Designing a minibinder for a loop-rich patch on a peptidase A2 domain

How can a small helical protein grip a surface made mostly of loops, where greasy side chains lie among aspartates and exposed backbone groups? It has to cover the nonpolar parts without stranding polar atoms away from water. That is the problem posed by this site on a peptidase A2 domain-containing protein from Sphingomonadaceae. No experimental measurements were used, so every structure and binding effect here is a computational prediction.

The target sequence, which may be one domain of the protein: MSEINWSHDGRRITLPVRILRADNPFDLTFLDAVALVDTGATVSGIDQSIAEKLGLESLGKRPLQSAQGLGHTERYMFRIGLMPDGSDQASLPFIFDACYGFSLTGSEHFTALIGMDILRQCDFAIDRQSRCRLVFG

The starting binder, of 76 residues: SDERRKRYLKKLEVLLKGLEKLISKGKVSEEILEMEKAAKVYIKALENEEYARAINYKTLERMFKMMKEYIKKEMQ

Modelled complex:
Amino acid sequence: MSEINWSHDGRRITLPVRILRADNPFDLTFLDAVALVDTGATVSGIDQSIAEKLGLESLGKRPLQSAQGLGHTERYMFRIGLMPDGSDQASLPFIFDACYGFSLTGSEHFTALIGMDILRQCDFAIDRQSRCRLVFG
Amino acid sequence: SDERRKRYLKKLEVLLKGLEKLISKGKVSEEILEMEKAAKVYIKALENEEYARAINYKTLERMFKMMKEYIKKEMQ
């Protein structure tokens, strides 16, 4: 069992993650990213630039429901790795199974998104002192 | 927990030896070299109790299955 404990800024819940290619479990190539924790998202996502840098192949466009109707976004298969408390640069992340995720337009605050596809595998809590706890494994 | 780590470390070391035997016989490909590289990274992580806490053992089991099948096929 692994966990991450941190504080949010009162605006967004974000944490550092590693994004890995999905096609080969022996492929440990990764890029660092900051992920928004989003219980309102059914699936996880990554910025288009991350998909390009990792050389991910687009799986086509999929419908994305919005307040203004049906839209489309590029889809990719990728893995997300989490770095538990006590990890350092030499540590392997806890690598979740591959996501069928979407591309997003990132911001200065995040370039990845953790959706319910990952969060349903975790215990996730926030409290009145802006503390976050994520438990997995 | 520590018993699980040590068991997986032993299993992975055996499989790495199998891969290295194939390589010594000239059976070299991009695939086997990638497997060998990843196996060495996981072995190093498993040797340190703190680093091993992050390992997703479900993923490691899948890697074991793939390595065993590769070695069995190439040893024929």

At the outset, the binder's second and fourth helices surround target Phe26, and the second also reaches target Leu28 and Leu92. The third helix and the loop after it run beside target Phe94 and Ile95, while binder Lys58 and Arg62 form salt bridges with target Asp97. Each variant is made from, and compared with, the best design so far, called the parent. Edits always refer to the binder.

What does Thr59Met do in the fourth helix? The predicted effect is neutral. Threonine only grazes target Ile95, whereas the longer methionine rests against it. Perhaps the cost of ordering a flexible side chain offsets the added contact. The parent stays.

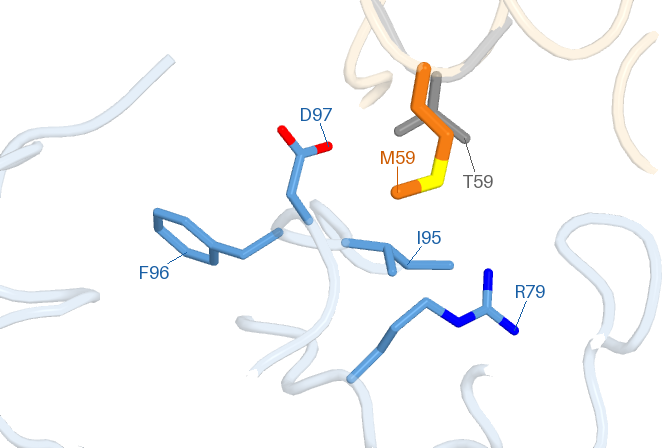
Thr59Met near target Ile95, Phe96 and Asp97, with the old side chain gray, the new one orange and target residues blue, as in all the close-ups. These views use one predicted model apiece and draw its polar contacts as dashes; the text follows the consensus of the predictions, so the two can differ.

How does the second helix take Glu34Tyr together with Val41Tyr? This variant is predicted to bind worse and is dropped. In the parent, Glu34 hydrogen-bonds to target Asn24 and Val41 lies against target Leu28. The variant cannot be placed reliably, so its contacts are unknown. The large rings may crowd the interface, but neither edit can be singled out.

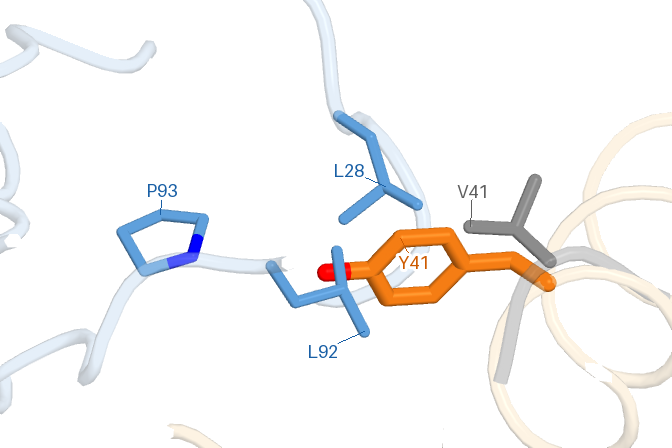
Val41Tyr near target Leu28, Leu92 and Pro93, with the variant laid onto the earlier design's pose.

What comes of Met67Ile, in the fourth helix? The variant is expected to be a stronger binder, and it becomes the parent. Both side chains touch target Phe26, so the identity of the partner does not explain the gain. Isoleucine is branched and less flexible, and may give the aromatic ring a firmer surface.

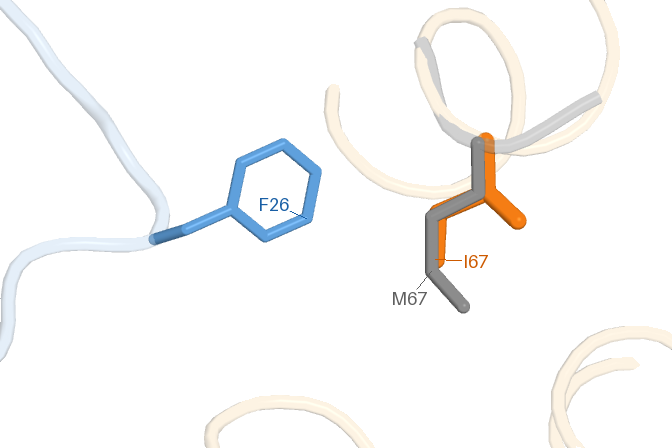
Met67Ile beside target Phe26.

Suppose the same helix receives Lys58Arg and Met63Leu? The predicted effect is strongly negative, and neither is kept. The parent's Lys58 pairs with target Asp97, and its Met63 sits against target Phe26. The variant has no trustworthy placement. Although charge and hydrophobicity are preserved, both side chains change shape, and either change could be responsible.

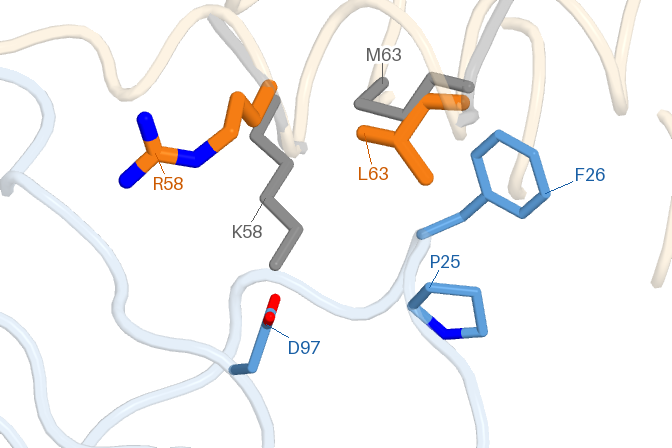
Met63Leu and Lys58Arg with target Pro25, Phe26 and Asp97.

What if Glu34Asp shortens the acid on the second helix? The variant scores below the parent and is set aside. In this parent, Glu34 hydrogen-bonds to target Asn24, leans on Phe26 and lies near the like charge of Asp27. Aspartate keeps the hydrogen bond and is clear of Asp27, but no longer reaches Phe26. That loss seems to outweigh both the relief from repulsion and a new packing contact between binder Tyr51 and target Asp88.

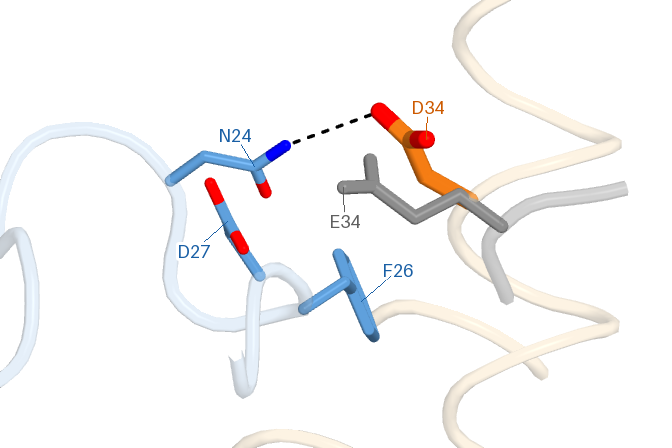
Glu34Asp with target Asn24, Phe26 and Asp27.

How do Tyr42His, in the second helix, and Ile55Phe, in the loop after the third, fare together? The pair is expected to make a much weaker binder, so the parent stands. Tyr42 lies across target Leu28 and Leu92, while Ile55 just brushes target Leu92 and Phe94. The variant's position is uncertain. Histidine offers leucines a smaller, more polar ring, and phenylalanine may overfill the loop, but these effects cannot be separated.

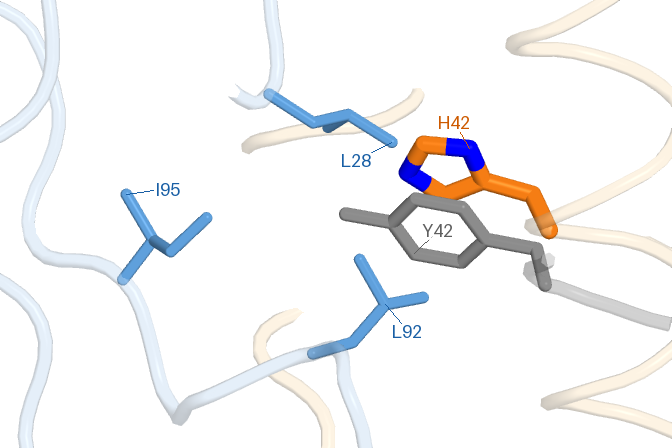
Tyr42His near target Leu28, Leu92 and Ile95.

What happens when Glu34Arg reverses a charge? The predicted effect is negative, and glutamate stays. Arginine keeps the contact with target Phe26 and removes the like-charge pairing with Asp27, but it forms no salt bridge there and loses the hydrogen bond to Asn24. Read alongside aspartate, this suggests that position 34 needs both the hydrogen bond and the reach to Phe26.

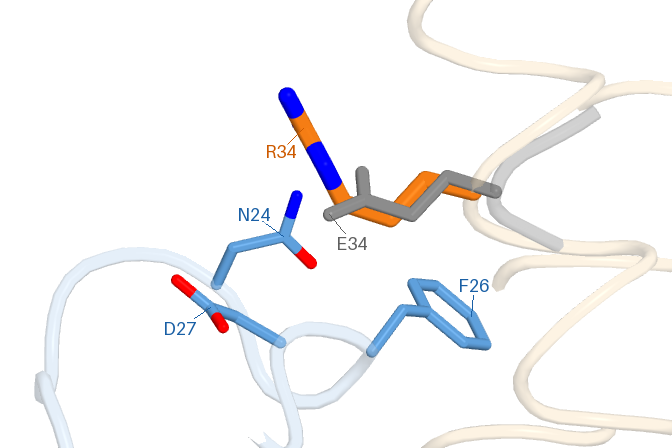
Glu34Arg with target Asn24, Phe26 and Asp27.

What is the effect of Tyr51Phe, in the third helix, combined with Asn56Ser, in the following loop? The variant scores far below the parent and is discarded. Tyr51 hydrogen-bonds to target Asp88, while Asn56 rests on target Phe94 and hydrogen-bonds to the backbone of Ile95. No dependable binding mode emerges for the variant. Phenylalanine lacks the hydroxyl and serine may be too short, though this pair cannot show which matters.

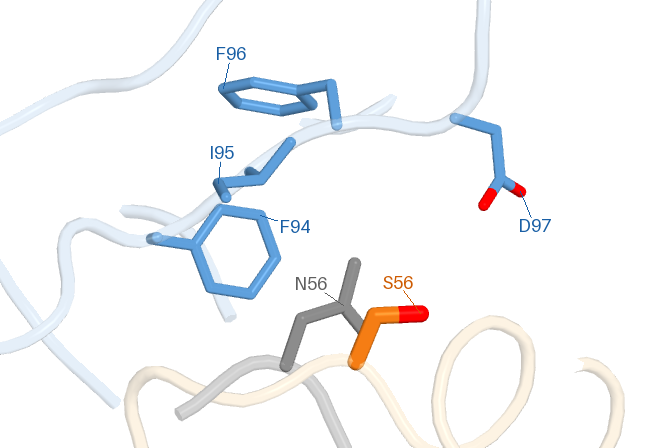
Asn56Ser beside target Phe94, Ile95, Phe96 and Asp97.

And what does Asn56Leu do on its own? It is predicted to bind much worse, leaving the parent in place. The variant cannot be positioned with confidence, but leucine is close to asparagine in size and has no amide to offer the backbone of target Ile95. The likely lesson is that this spot needs a polar partner of the right length, which would also fit the serine result.

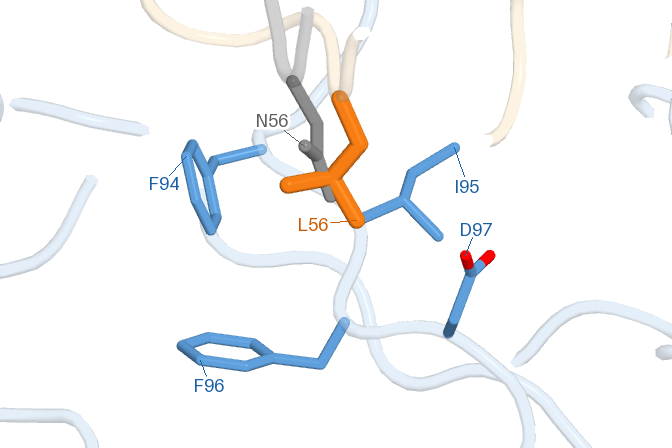
Asn56Leu beside target Phe94, Ile95, Phe96 and Asp97.

How does the second helix respond to Glu34Gln with Ala38Thr? The predicted effect is positive, and both edits pass into the new parent. Gln34 retains the hydrogen bond to target Asn24 and the contact with Phe26, and, being neutral, now rests against Asp27 without like-charge repulsion. Where Ala38 only touched Phe26, threonine also hydrogen-bonds to its backbone and reaches Leu28. Binder Tyr42 loses its own contact with Leu28. Both edits make chemical sense, but the credit belongs to the pair.

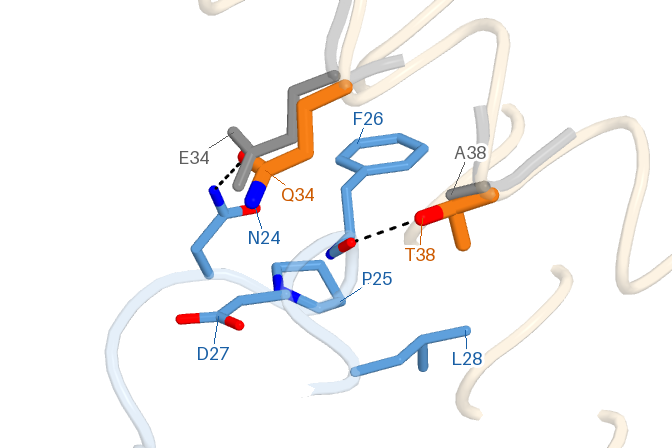
Glu34Gln and Ala38Thr along target Asn24, Pro25, Phe26, Asp27 and Leu28.

What does Ile55Trp do in the loop? This variant is expected to be a far weaker binder and is not kept. Isoleucine only skims target Leu92 and Phe94, and the tryptophan variant has no reliable placement. Light contact need not mean spare room: the large ring may clash, or distort the loop that carries binder Asn56.

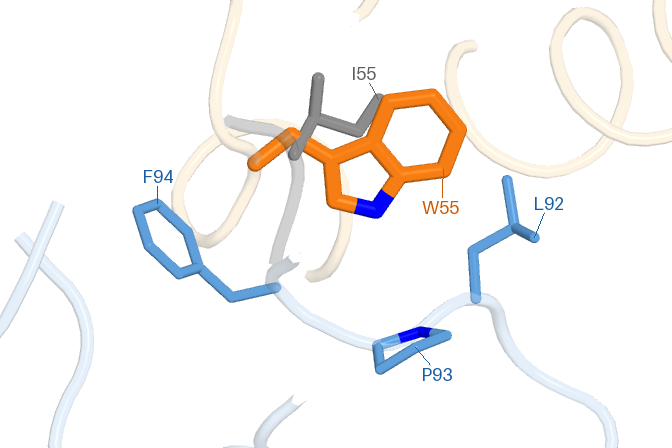
Ile55Trp near target Leu92, Pro93 and Phe94.

What about Ile55Val at the same position? It scores above the parent and replaces it. Valine skims target Leu92 and Phe94 much as isoleucine does. Elsewhere, binder Ala45 gains contact with Leu92, while the hydrogen bond from binder Tyr51 to target Asp88 and the backbone bond between binder Ala54 and target Phe94 disappear. These shifts do not clearly explain the gain, though a shorter side chain may let the surfaces settle more comfortably.

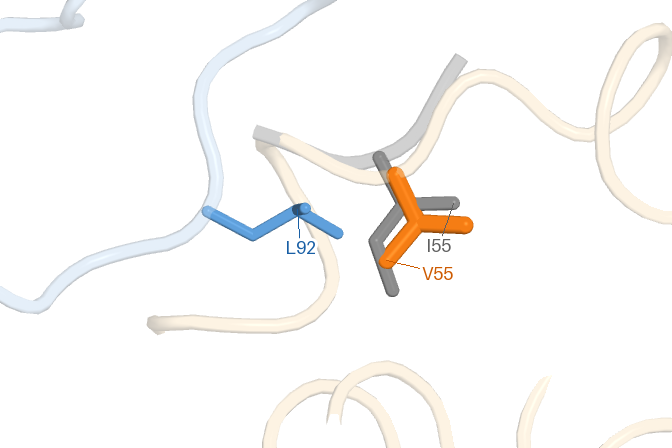
Ile55Val near target Leu92.

How does Val41Ile affect the second helix? Predicted binding is essentially unchanged, and valine stays. Val41 now touches target Leu28 and Leu92, whereas isoleucine keeps only Leu28, and binder Ala45 also parts from Leu92. The position appears to tolerate the extra carbon without profiting from it.

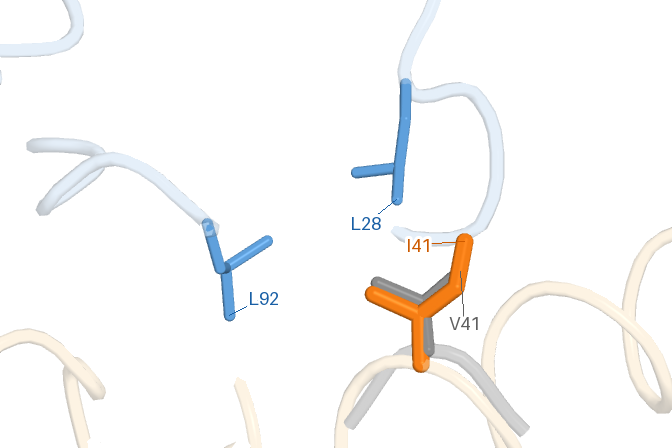
Val41Ile with target Leu28 and Leu92.

What follows from Lys58Gly and Arg62Lys in the fourth helix? The variant is predicted to bind far worse, and the parent is retained. Lys58 had the salt bridge to target Asp97, and Arg62, in this parent, lies against target Pro25. Neither replacement holds a lasting contact, and binder Ala45 loses target Leu92. Glycine may also loosen the helix. The missing salt bridge is a plausible cause, but it is not isolated.

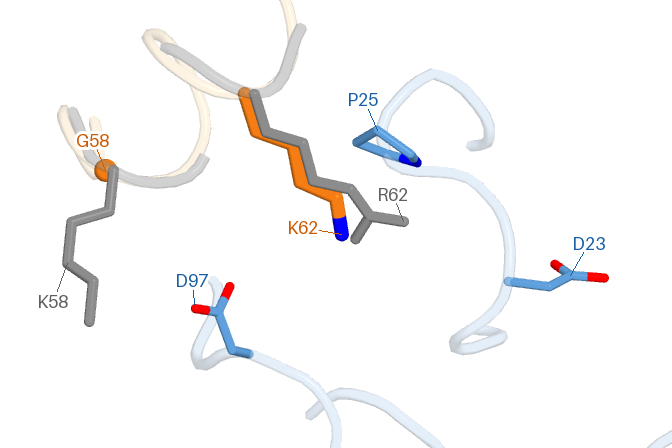
Arg62Lys and Lys58Gly near target Asp23, Pro25 and Asp97.

Where does Val55Met leave the design? The predicted effect is sharply negative, so valine remains. In place of valine's light touch on target Leu92 and Phe94, the model gives no dependable arrangement. Methionine is longer and unbranched near the backbone. Together with the isoleucine, phenylalanine and tryptophan results, this points to a preference for a short, branched side chain.

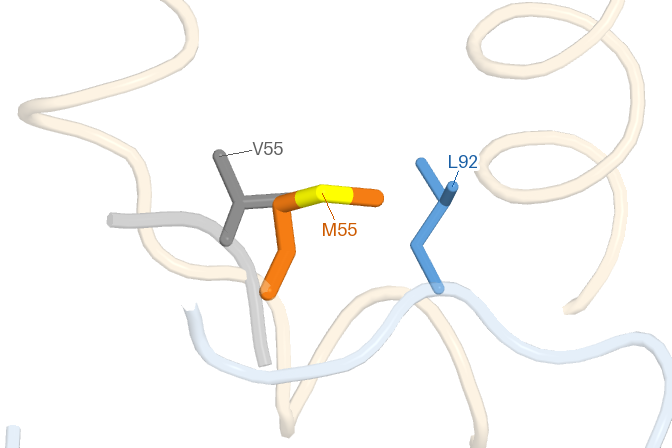
Val55Met near target Leu92.

What does Glu36Thr change in the second helix? The variant scores about level with the parent and is not adopted. Neither side chain makes a persistent contact with the target, which probably explains why removing the charge matters so little.

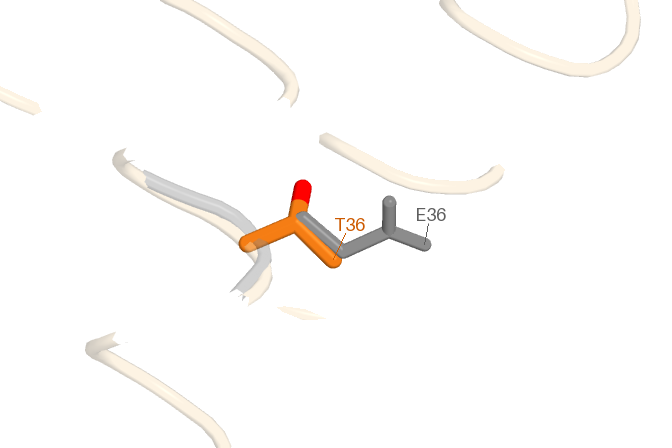
Glu36Thr, with no target residue close enough to be drawn.

How do Ser24Ala, in the first helix, and Glu49Pro, in the third, play out? The pair is expected to bind about as well as the parent, which stays. Neither position engages the target steadily, before or after. Proline often disrupts helices, but seems tolerated here.

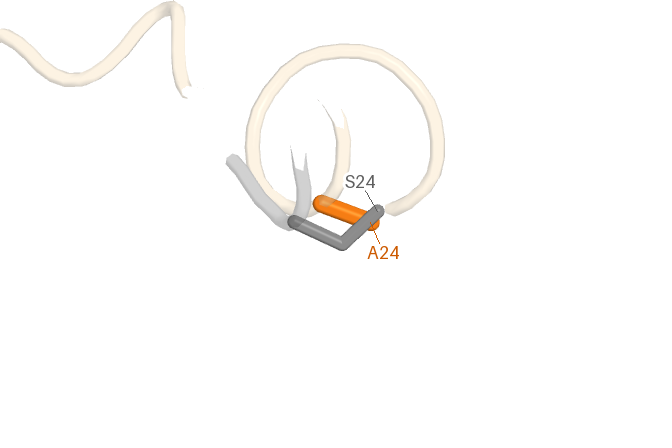
Ser24Ala, with no target residue close enough to be drawn.

What does Arg53Lys do in the third helix? The predicted effect is negligible, and arginine is kept. Both residues hydrogen-bond to target Ser2 through their backbone, which a side-chain swap can leave intact. Binder Ala45 loses its contact with target Leu92, at no evident cost.

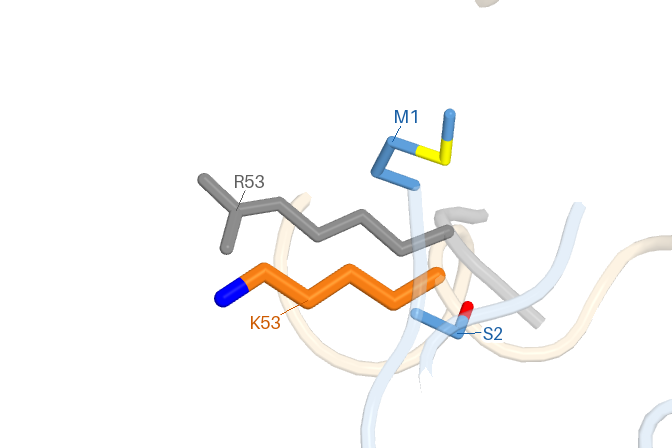
Arg53Lys near target Met1 and Ser2.

The best design overall carries Glu34Gln, Ala38Thr, Ile55Val and Met67Ile. It is predicted to bind far better than the starting binder, and its interface is modelled with confidence.

Its sequence: SDERRKRYLKKLEVLLKGLEKLISKGKVSEEILQMEKTAKVYIKALENEEYARAVNYKTLERMFKMIKEYIKKEMQ

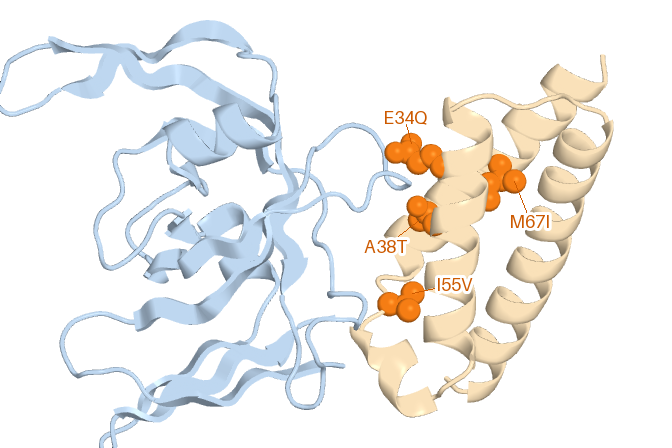
The final complex, with the target pale blue, the binder pale orange and the side chains that differ from the start as orange spheres.

What, then, does this target want? The predictions favor a nonpolar cradle for target Phe26, built from binder Met35, Met63, Met66 and Ile67. At its edge they favor the pairing of Gln34, neutral and long enough to reach target Asn24 and Phe26, with Thr38, whose hydroxyl can meet the backbone. Binder Val41, Tyr42 and Ala45 cover target Leu92, with Val41 also on Leu28. The loop does best with a short, branched residue at 55 and asparagine at 56 for the backbone of target Ile95. Lys58 opposite target Asp97 and Arg62 against Pro25 are worth retaining, though they were changed only in paired edits. The predictions disfavor long or bulky residues at 55, leucine at 56, aspartate or arginine at 34, and tyrosines at 34 and 41 together.